The binder covers a largely helical surface on a fungal HPt domain-containing protein, where exposed hydrophobic side chains lie among small and polar ones. It is a nanobody, and all three of its CDR loops reach this surface.

The target sequence is MTTFDQLLDMDDEDDHGFSFSIVSNYFEQAEATFKEMDTALNKGDLSELSRLGHFLKGSSAAIGLSKVKKTCERIQNIGNRQDGEERLTEAEALKRIESLLEQVKEEYAEAEAHLKSIYEEAR

The starting nanobody is QVQLQESGGGLVQPGGSLRLSCTASESIDDIEIMGWYRQISGKERELVARIFIEFDVTDYSDSVKGRFTITRDNTKNTVYLQMNSLKRGDTAVYYCNAFPAEDDSLEEIWGQGTQVTVSS

The predicted pose of the binder on its target:
Amino acid sequence: MTTFDQLLDMDDEDDHGFSFSIVSNYFEQAEATFKEMDTALNKGDLSELSRLGHFLKGSSAAIGLSKVKKTCERIQNIGNRQDGEERLTEAEALKRIESLLEQVKEEYAEAEAHLKSIYEEAR
Amino acid sequence: QVQLQESGGGLVQPGGSLRLSCTASESIDDIEIMGWYRQISGKERELVARIFIEFDVTDYSDSVKGRFTITRDNTKNTVYLQMNSLKRGDTAVYYCNAFPAEDDSLEEIWGQGTQVTVSS
Repeated sequence: MTTFDQLLDMDDEDDHGFSFSIVSNYFEQAEATFKEMDTALNKGDLSELSRLGHFLKGSSAAIGLSKVKKTCERIQNIGNRQDGEERLTEAEALKRIESLLEQVKEEYAEAEAHLKSIYEEAR
Repeated sequence: QVQLQESGGGLVQPGGSLRLSCTASESIDDIEIMGWYRQISGKERELVARIFIEFDVTDYSDSVKGRFTITRDNTKNTVYLQMNSLKRGDTAVYYCNAFPAEDDSLEEIWGQGTQVTVSS
């Protein structure tokens, strides 16, 4: 977790206001994005799922959440009906994204708990 | 490697305003943090303002809060520092600073600096 450790190191001693603001914005954005993904999945909207996957991939990379980033990248690519070298039908893509959305929410929950514990210890 | 070009420094009277610009040689979508430090003669370089690009989260030193504002324009790959109500104590060399993302870490880079002089 080198990127996040660097963000913490940029804060003043005993004042994590800068890094906390960054992480707090990420939490709000990620939770809103998951709700949008749920809606897009219910509509079968692969293009929107790809856009949302791309968006959350970038946000997660920016704060160093590698697992969430990687799963979002798969969602992005599968939303374009590609999984590695495999070309997918629309139905195959939606089924895989349903599974990946459950996975990424679990990965997010683990990351959220970890990050919150860091700031609770600082207080 | 990303390079930073500062501009906008100069001589201004107390109470005046200046706007500094820092343009990156690559898209700032790939840069996580940009900001401004200053070096007052005889002192160590100190934070003035910084912005986390992805979320527009800003951070200011206490000495400039309310007087200086950092903003960005992604279409020009540029970050600005608007400096209002300038004081003699703001006289310094102002350095642009950036942290482009590089795999799993951030790499710090610096501009060459631009002189700001507040004098009557």

Residues are numbered sequentially along each chain, not by an antibody scheme. All structures and binding effects here are computed rather than measured, and may be mistaken. Every edit is to the binder, and each variant is built on and compared with the incumbent, the best design so far.

The first variant carries R50L, F52D and D59Y in CDR2. R50 hydrogen-bonds to the backbone of target M10, F52 rests against target L7, I22 and A62, and both join D59 around target F18. The interaction is predicted to lose much of the incumbent's strength. No reliable pose emerges. Leucine cannot supply arginine's hydrogen bond, and burying aspartate among hydrophobic groups is probably costly.

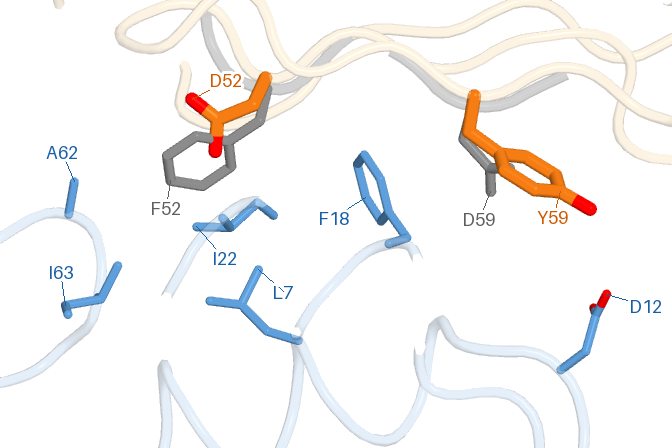
F52D and D59Y are overlaid on the incumbent's pose near target L7, F18 and I22, with old side chains gray, new ones orange and target residues blue. In every panel, a dashed line is a polar contact in that particular model; the discussion ignores those that don't recur across predictions.

The next variant combines R50L, F52P and D59F, again around target F18, with F55Y, whose original ring lies against target I22, N25, Y26, Q29 and S59. Following these edits, the binder is expected to bind far less tightly. Its placement is uncertain. Proline removes an aromatic ring and constrains the backbone, though any of the edits could contribute.

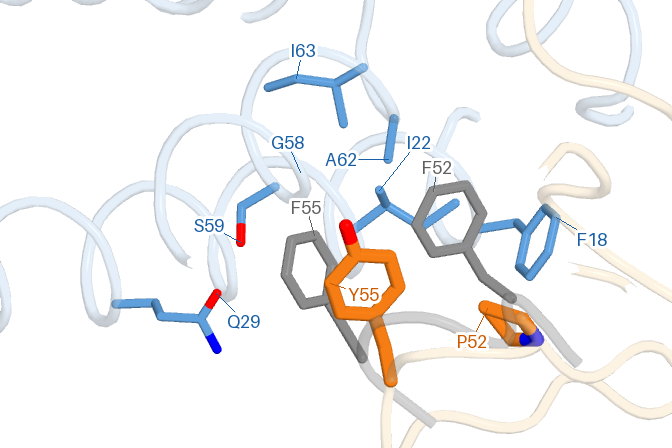
F55Y and F52P are overlaid on the incumbent's pose near target F18, I22 and A62.

R50S shortens the side chain that reaches target M10. It comes with L106V in CDR3, where leucine contacts target T3 and Q6 and makes a backbone hydrogen bond to Q6. Incorporating the pair is predicted to reduce affinity sharply. The complex cannot be modelled with confidence, perhaps because both replacements fall short of their partners.

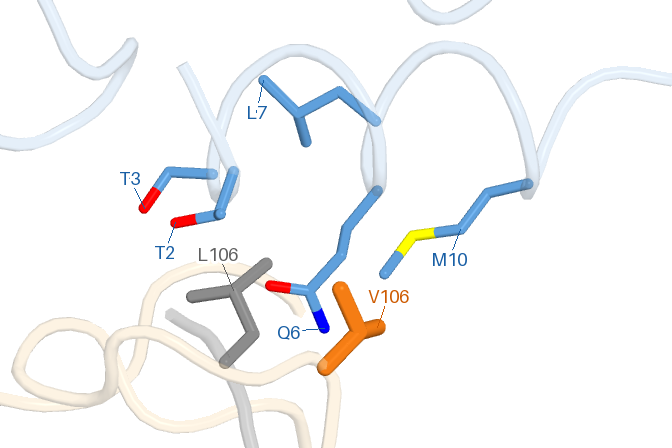
L106V is overlaid on the incumbent's pose beside target T3, Q6 and L7.

F52Y adds a hydroxyl to the ring beside target F18 and I22, T58N replaces a residue that grazes F18, and L106P alters the contact with target T3 and Q6. Edited this way, the binder is expected to bind much less strongly. No dependable pose results. The hydroxyl may suit its nonpolar surroundings poorly, and proline may distort CDR3.

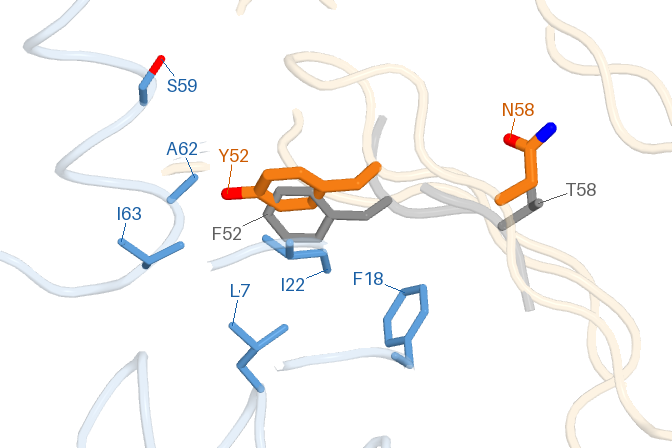
F52Y and T58N are shown with target L7, F18 and I22.

R50P, S105T and L106N change the arginine at target M10, a serine that brushes target T3 and Q6, and the leucine beside it. Introduced together, they give a predicted affinity that is severely compromised. The binder finds no clear position. Losing both arginine's reach and leucine's hydrophobic surface seems likelier to matter than threonine's extra methyl group.

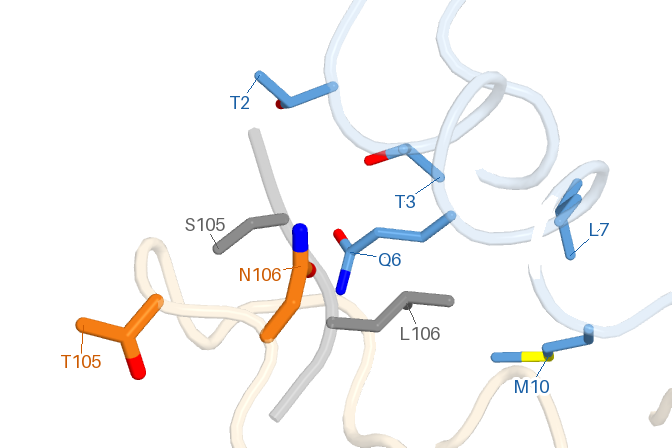
L106N and S105T are overlaid on the incumbent's pose near target T3 and Q6.

F55W enlarges the ring against target I22, N25 and Y26, while D59V replaces the acid beside target F18. In this variant, the modelled interaction is greatly weakened. With no trustworthy pose the cause stays open, although tryptophan may be too large for the space phenylalanine fills.

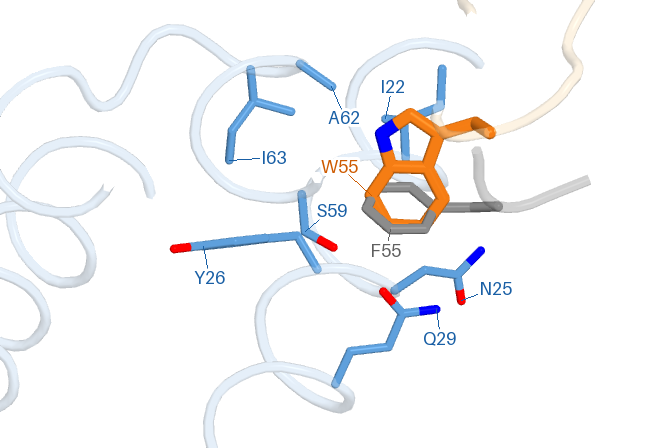
F55W is shown with target I22, N25, Y26 and Q29.

D104N and L106H both lie in CDR3, where D104 makes backbone hydrogen bonds with target T3 and L106 covers T3 and Q6. The interaction is predicted to lose considerable strength against the incumbent. N104 has no stable contact, H106 only skims Q6, and binder E32 leaves target A62. The loop appears to lose its hold on the target's N-terminal helix.

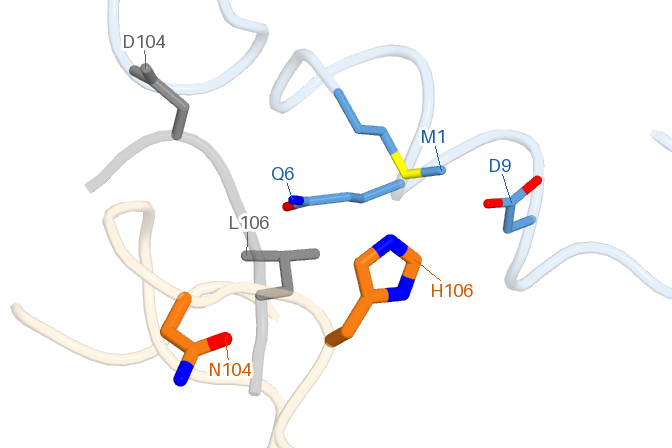
L106H and D104N are shown near target M1, Q6 and D9, with the incumbent overlaid on the new pose.

R50P, D104N and L106V together change the residues that hydrogen-bond to target M10, T3 and Q6. Following these edits, the binder is expected to bind much less tightly. No convincing pose forms, plausibly because CDR2 and CDR3 are disturbed at once.

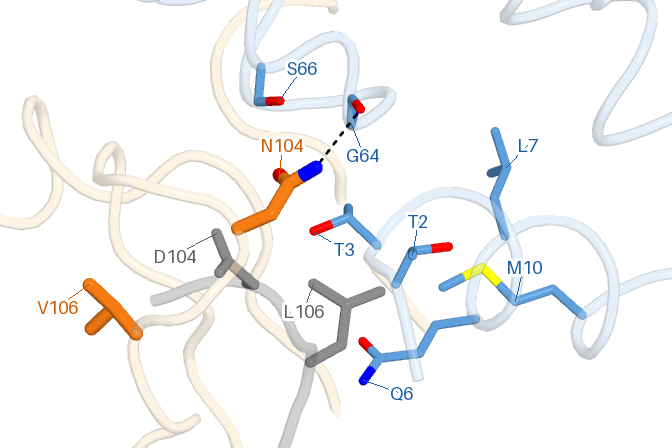
D104N and L106V are shown with target T3, Q6 and S66.

A101L enlarges a CDR3 residue that has no steady contact, and S105T alters the serine at the fringe of target T3 and Q6. Incorporating them is predicted to boost affinity, and this variant becomes the incumbent. L101 reaches target T3 and A61, and L106 gains target L7, while T105 stays peripheral. Binder F52 loses L7, E54 loses target A62, and D104 gives up its backbone-to-backbone bond with T3. The leucine probably outweighs these losses by covering unused surface.

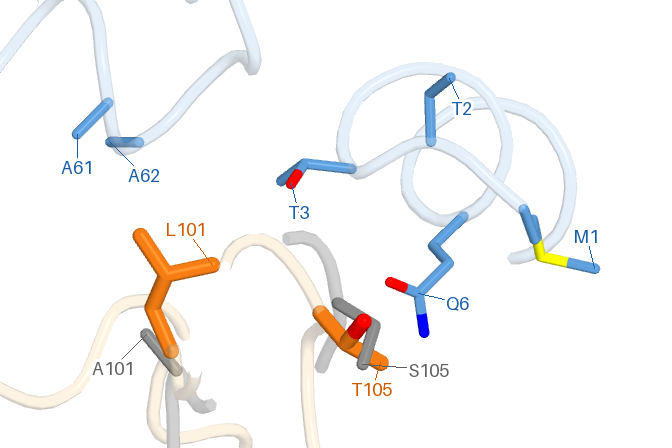
S105T and A101L are shown with target T3, Q6, A61 and A62.

E54L replaces a glutamate hydrogen-bonded to target S59, F99Y modifies a ring on target M10, and E102I changes a residue with no lasting contact. With these edits the binder is expected to bind more strongly, and all three carry forward into a new incumbent. L54 touches S59 without the hydrogen bond, Y99 stays on M10, I102 remains free, and F52 loses target A62. These contacts do not explain the gain.

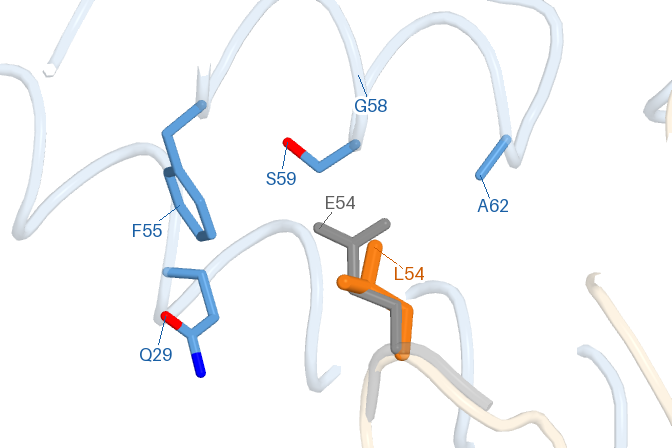
E54L is shown with the target's Q29, F55 and S59.

V57I enlarges the valine on target F18, S21 and I22. L106G strips away a side chain that now spans target T3, Q6, L7 and M10. Introduced into the binder, they give a predicted affinity that is badly compromised. I57 adds target N25, but G106 hardly meets Q6, and D104 loses both its bond to T3 and a salt bridge the incumbent makes with target K69. Glycine's missing bulk and added flexibility probably loosen the loop.

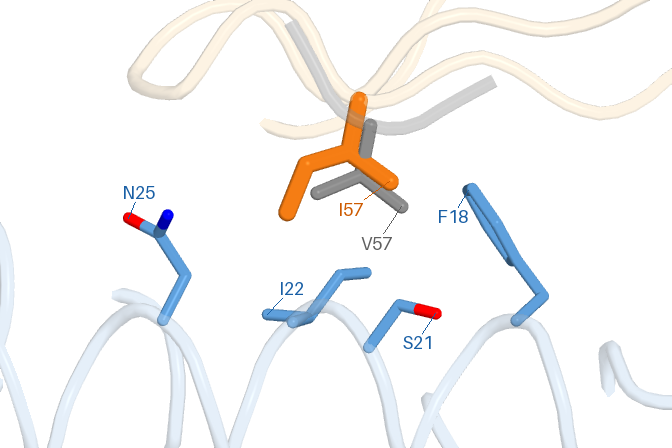
V57I is shown with target F18, S21, I22 and N25.

F52Y changes the ring on target F18 and I22, and L101V shortens a leucine that in this incumbent lightly touches target T3, A61 and A62. In this variant, the computed interaction is greatly weakened. Y52 hydrogen-bonds to the A62 backbone and reaches target L7 but leaves F18, while V101 shifts to target Q6 and L7. L54 loses target S59, and D104 its bond to T3. The new hydrogen bond seems to come at the price of displacing established contacts.

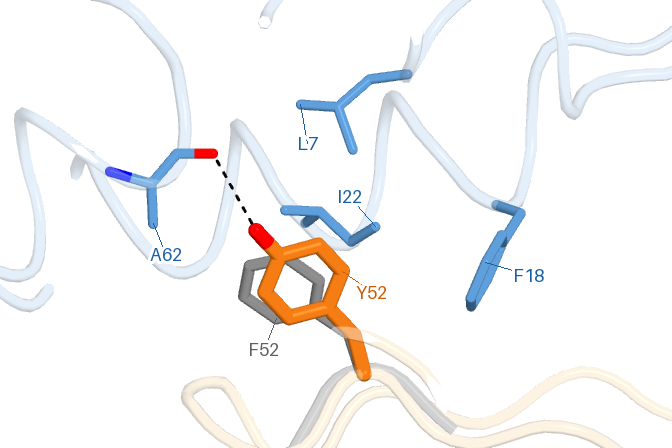
F52Y is shown with target L7, F18, I22 and A62.

E32I changes the CDR1 contact with target A62, R50V and Y99W the contacts with target M10, and L106Q the leucine along the N-terminal helix. The interaction is predicted to fall far short of the incumbent's strength. I32 keeps A62 and W99 adds target Q6, but V50 loses the M10 hydrogen bond, Q106 disengages, and D104 releases target T3 and K69. Extra aromatic surface apparently cannot offset those losses.

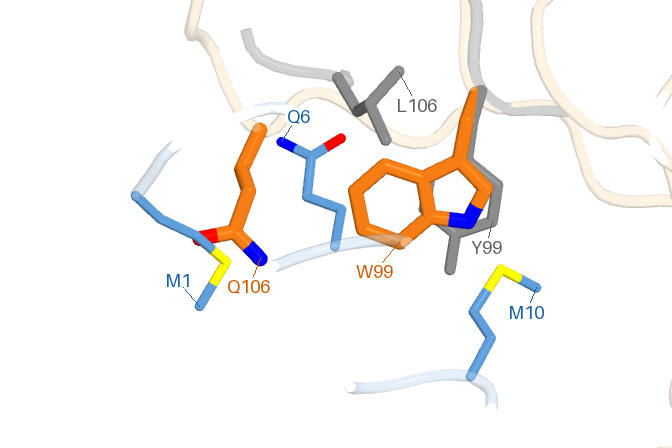
L106Q and Y99W are shown near target Q6 and M10, with the incumbent overlaid on the new pose.

L54E and T105S restore the original residues beside target S59 and target T3 and Q6, while D103E lengthens a side chain without a steady partner. Following these edits, the binder is expected to bind about as tightly as the incumbent, which stays in place. E54 regains its hydrogen bond to S59, and the other contacts are unchanged. These positions seem tolerant, which suggests that the earlier gains owe little to E54L or S105T.

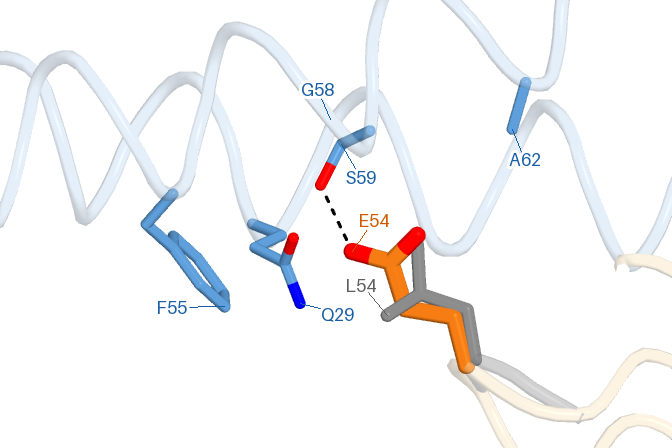
L54E is shown with the target's Q29, F55 and S59.

V57F puts a ring in place of the valine on target F18, S21 and I22, and L101I moves the branch point of the side chain near target T3 and A61. Incorporating both is predicted to reduce affinity steeply. The pose is unresolved. Phenylalanine may crowd the helix, and isoleucine, like valine, branches next to the backbone, which may not suit position 101.

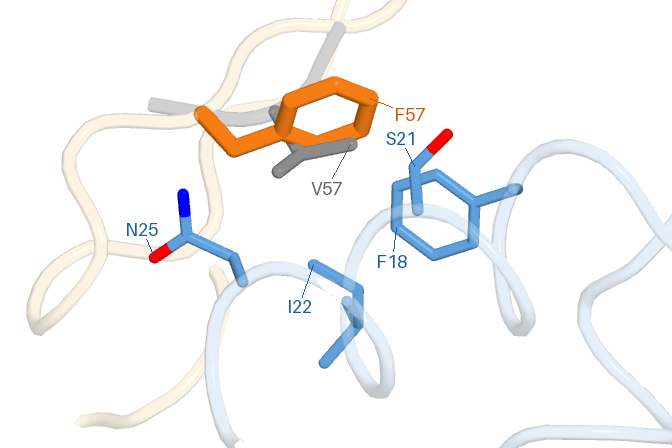
V57F is shown with target F18, S21, I22 and N25.

I33Y, F52I and D59Q all change residues touching target F18, with I33 also on target M10, and T105L enlarges the threonine near target T3. So edited, the binder is expected to bind far less strongly. No credible arrangement appears. Moving aromatic bulk from position 52 to 33 may spoil the fit around F18.

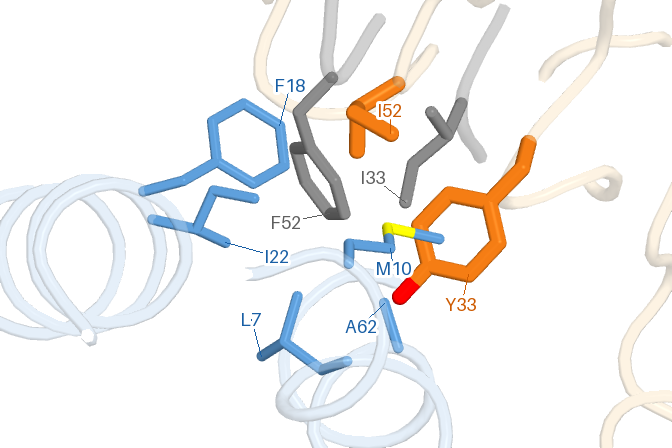
F52I and I33Y are shown with target M10, F18 and I22.

E32M alters the contact with target A62, R50F the bond to target M10, I51V a glancing contact with target F18, and V57I the valine on target S21 and I22. Together they give a predicted affinity that is heavily compromised. The binder's position is poorly defined. Phenylalanine offers bulk but, like the other replacements for R50, probably cannot stand in for its long hydrogen-bonding side chain.

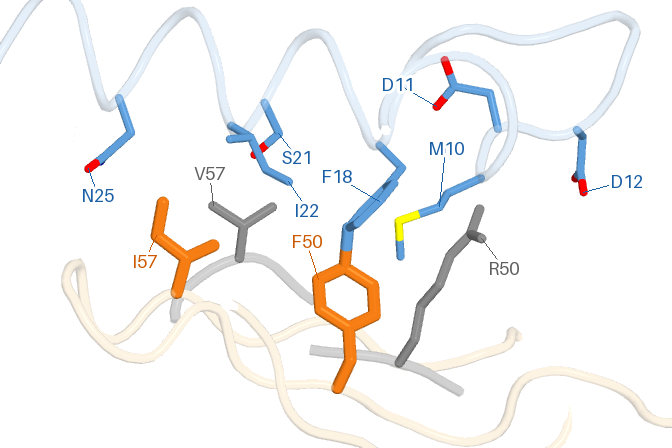
V57I and R50F are shown with target M10, F18, S21 and I22.

D30S and P100K change residues with no consistent contact, and E32S shortens the one on target A62. D104E lengthens the acid that bonds to target T3 through its backbone and pairs with target K69. In this variant, the modelled interaction is strengthened, making it the incumbent. S30, S32 and K100 make no steady contact. E104 loses the salt bridge but recovers the backbone-to-backbone bond with T3. Better loop seating may help, as may the binder's reduced negative charge against an acidic target, but no single edit can be credited.

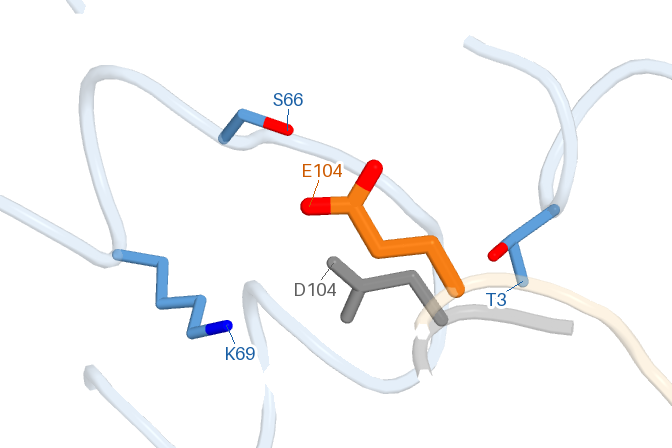
D104E is shown with target T3, S66 and K69.

This last incumbent is the best design overall, with a confidently modelled interface and predicted binding far stronger than at the start. It carries D30S, E32S, E54L, F99Y, P100K, A101L, E102I, D104E and S105T.

Its sequence is QVQLQESGGGLVQPGGSLRLSCTASESIDSISIMGWYRQISGKERELVARIFILFDVTDYSDSVKGRFTITRDNTKNTVYLQMNSLKRGDTAVYYCNAYKLIDETLEEIWGQGTQVTVSS

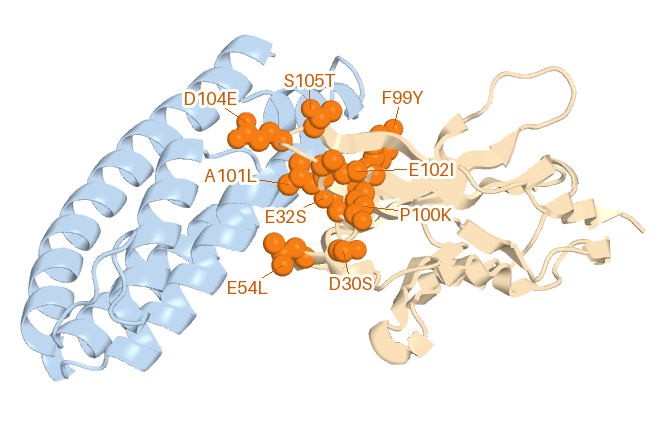
The final complex is shown with the target pale blue, the binder pale orange and side chains that differ from the start as orange spheres.

The predictions favor a binder that fits closely around target M10, F18 and I22 while holding the N-terminal helix. Around the hydrophobic patch, they favor isoleucine at binder position 33, arginine at 50 to bond with the M10 backbone, phenylalanines at 52 and 55, a compact valine at 57, aspartate at 59 and an aromatic ring at 99. Along the N-terminal helix, they favor leucines at 101 and 106 and an acidic residue at 104 whose backbone meets target T3. Binder positions 54, 103 and 105 appear to allow some latitude.

The predictions disfavor replacing R50, F52 or L106, even conservatively, and enlarging F55 or V57. Because edits always come in groups, these warnings rest on recurring patterns rather than isolated tests. The predicted gains come from keeping that core intact and adjusting the residues around it.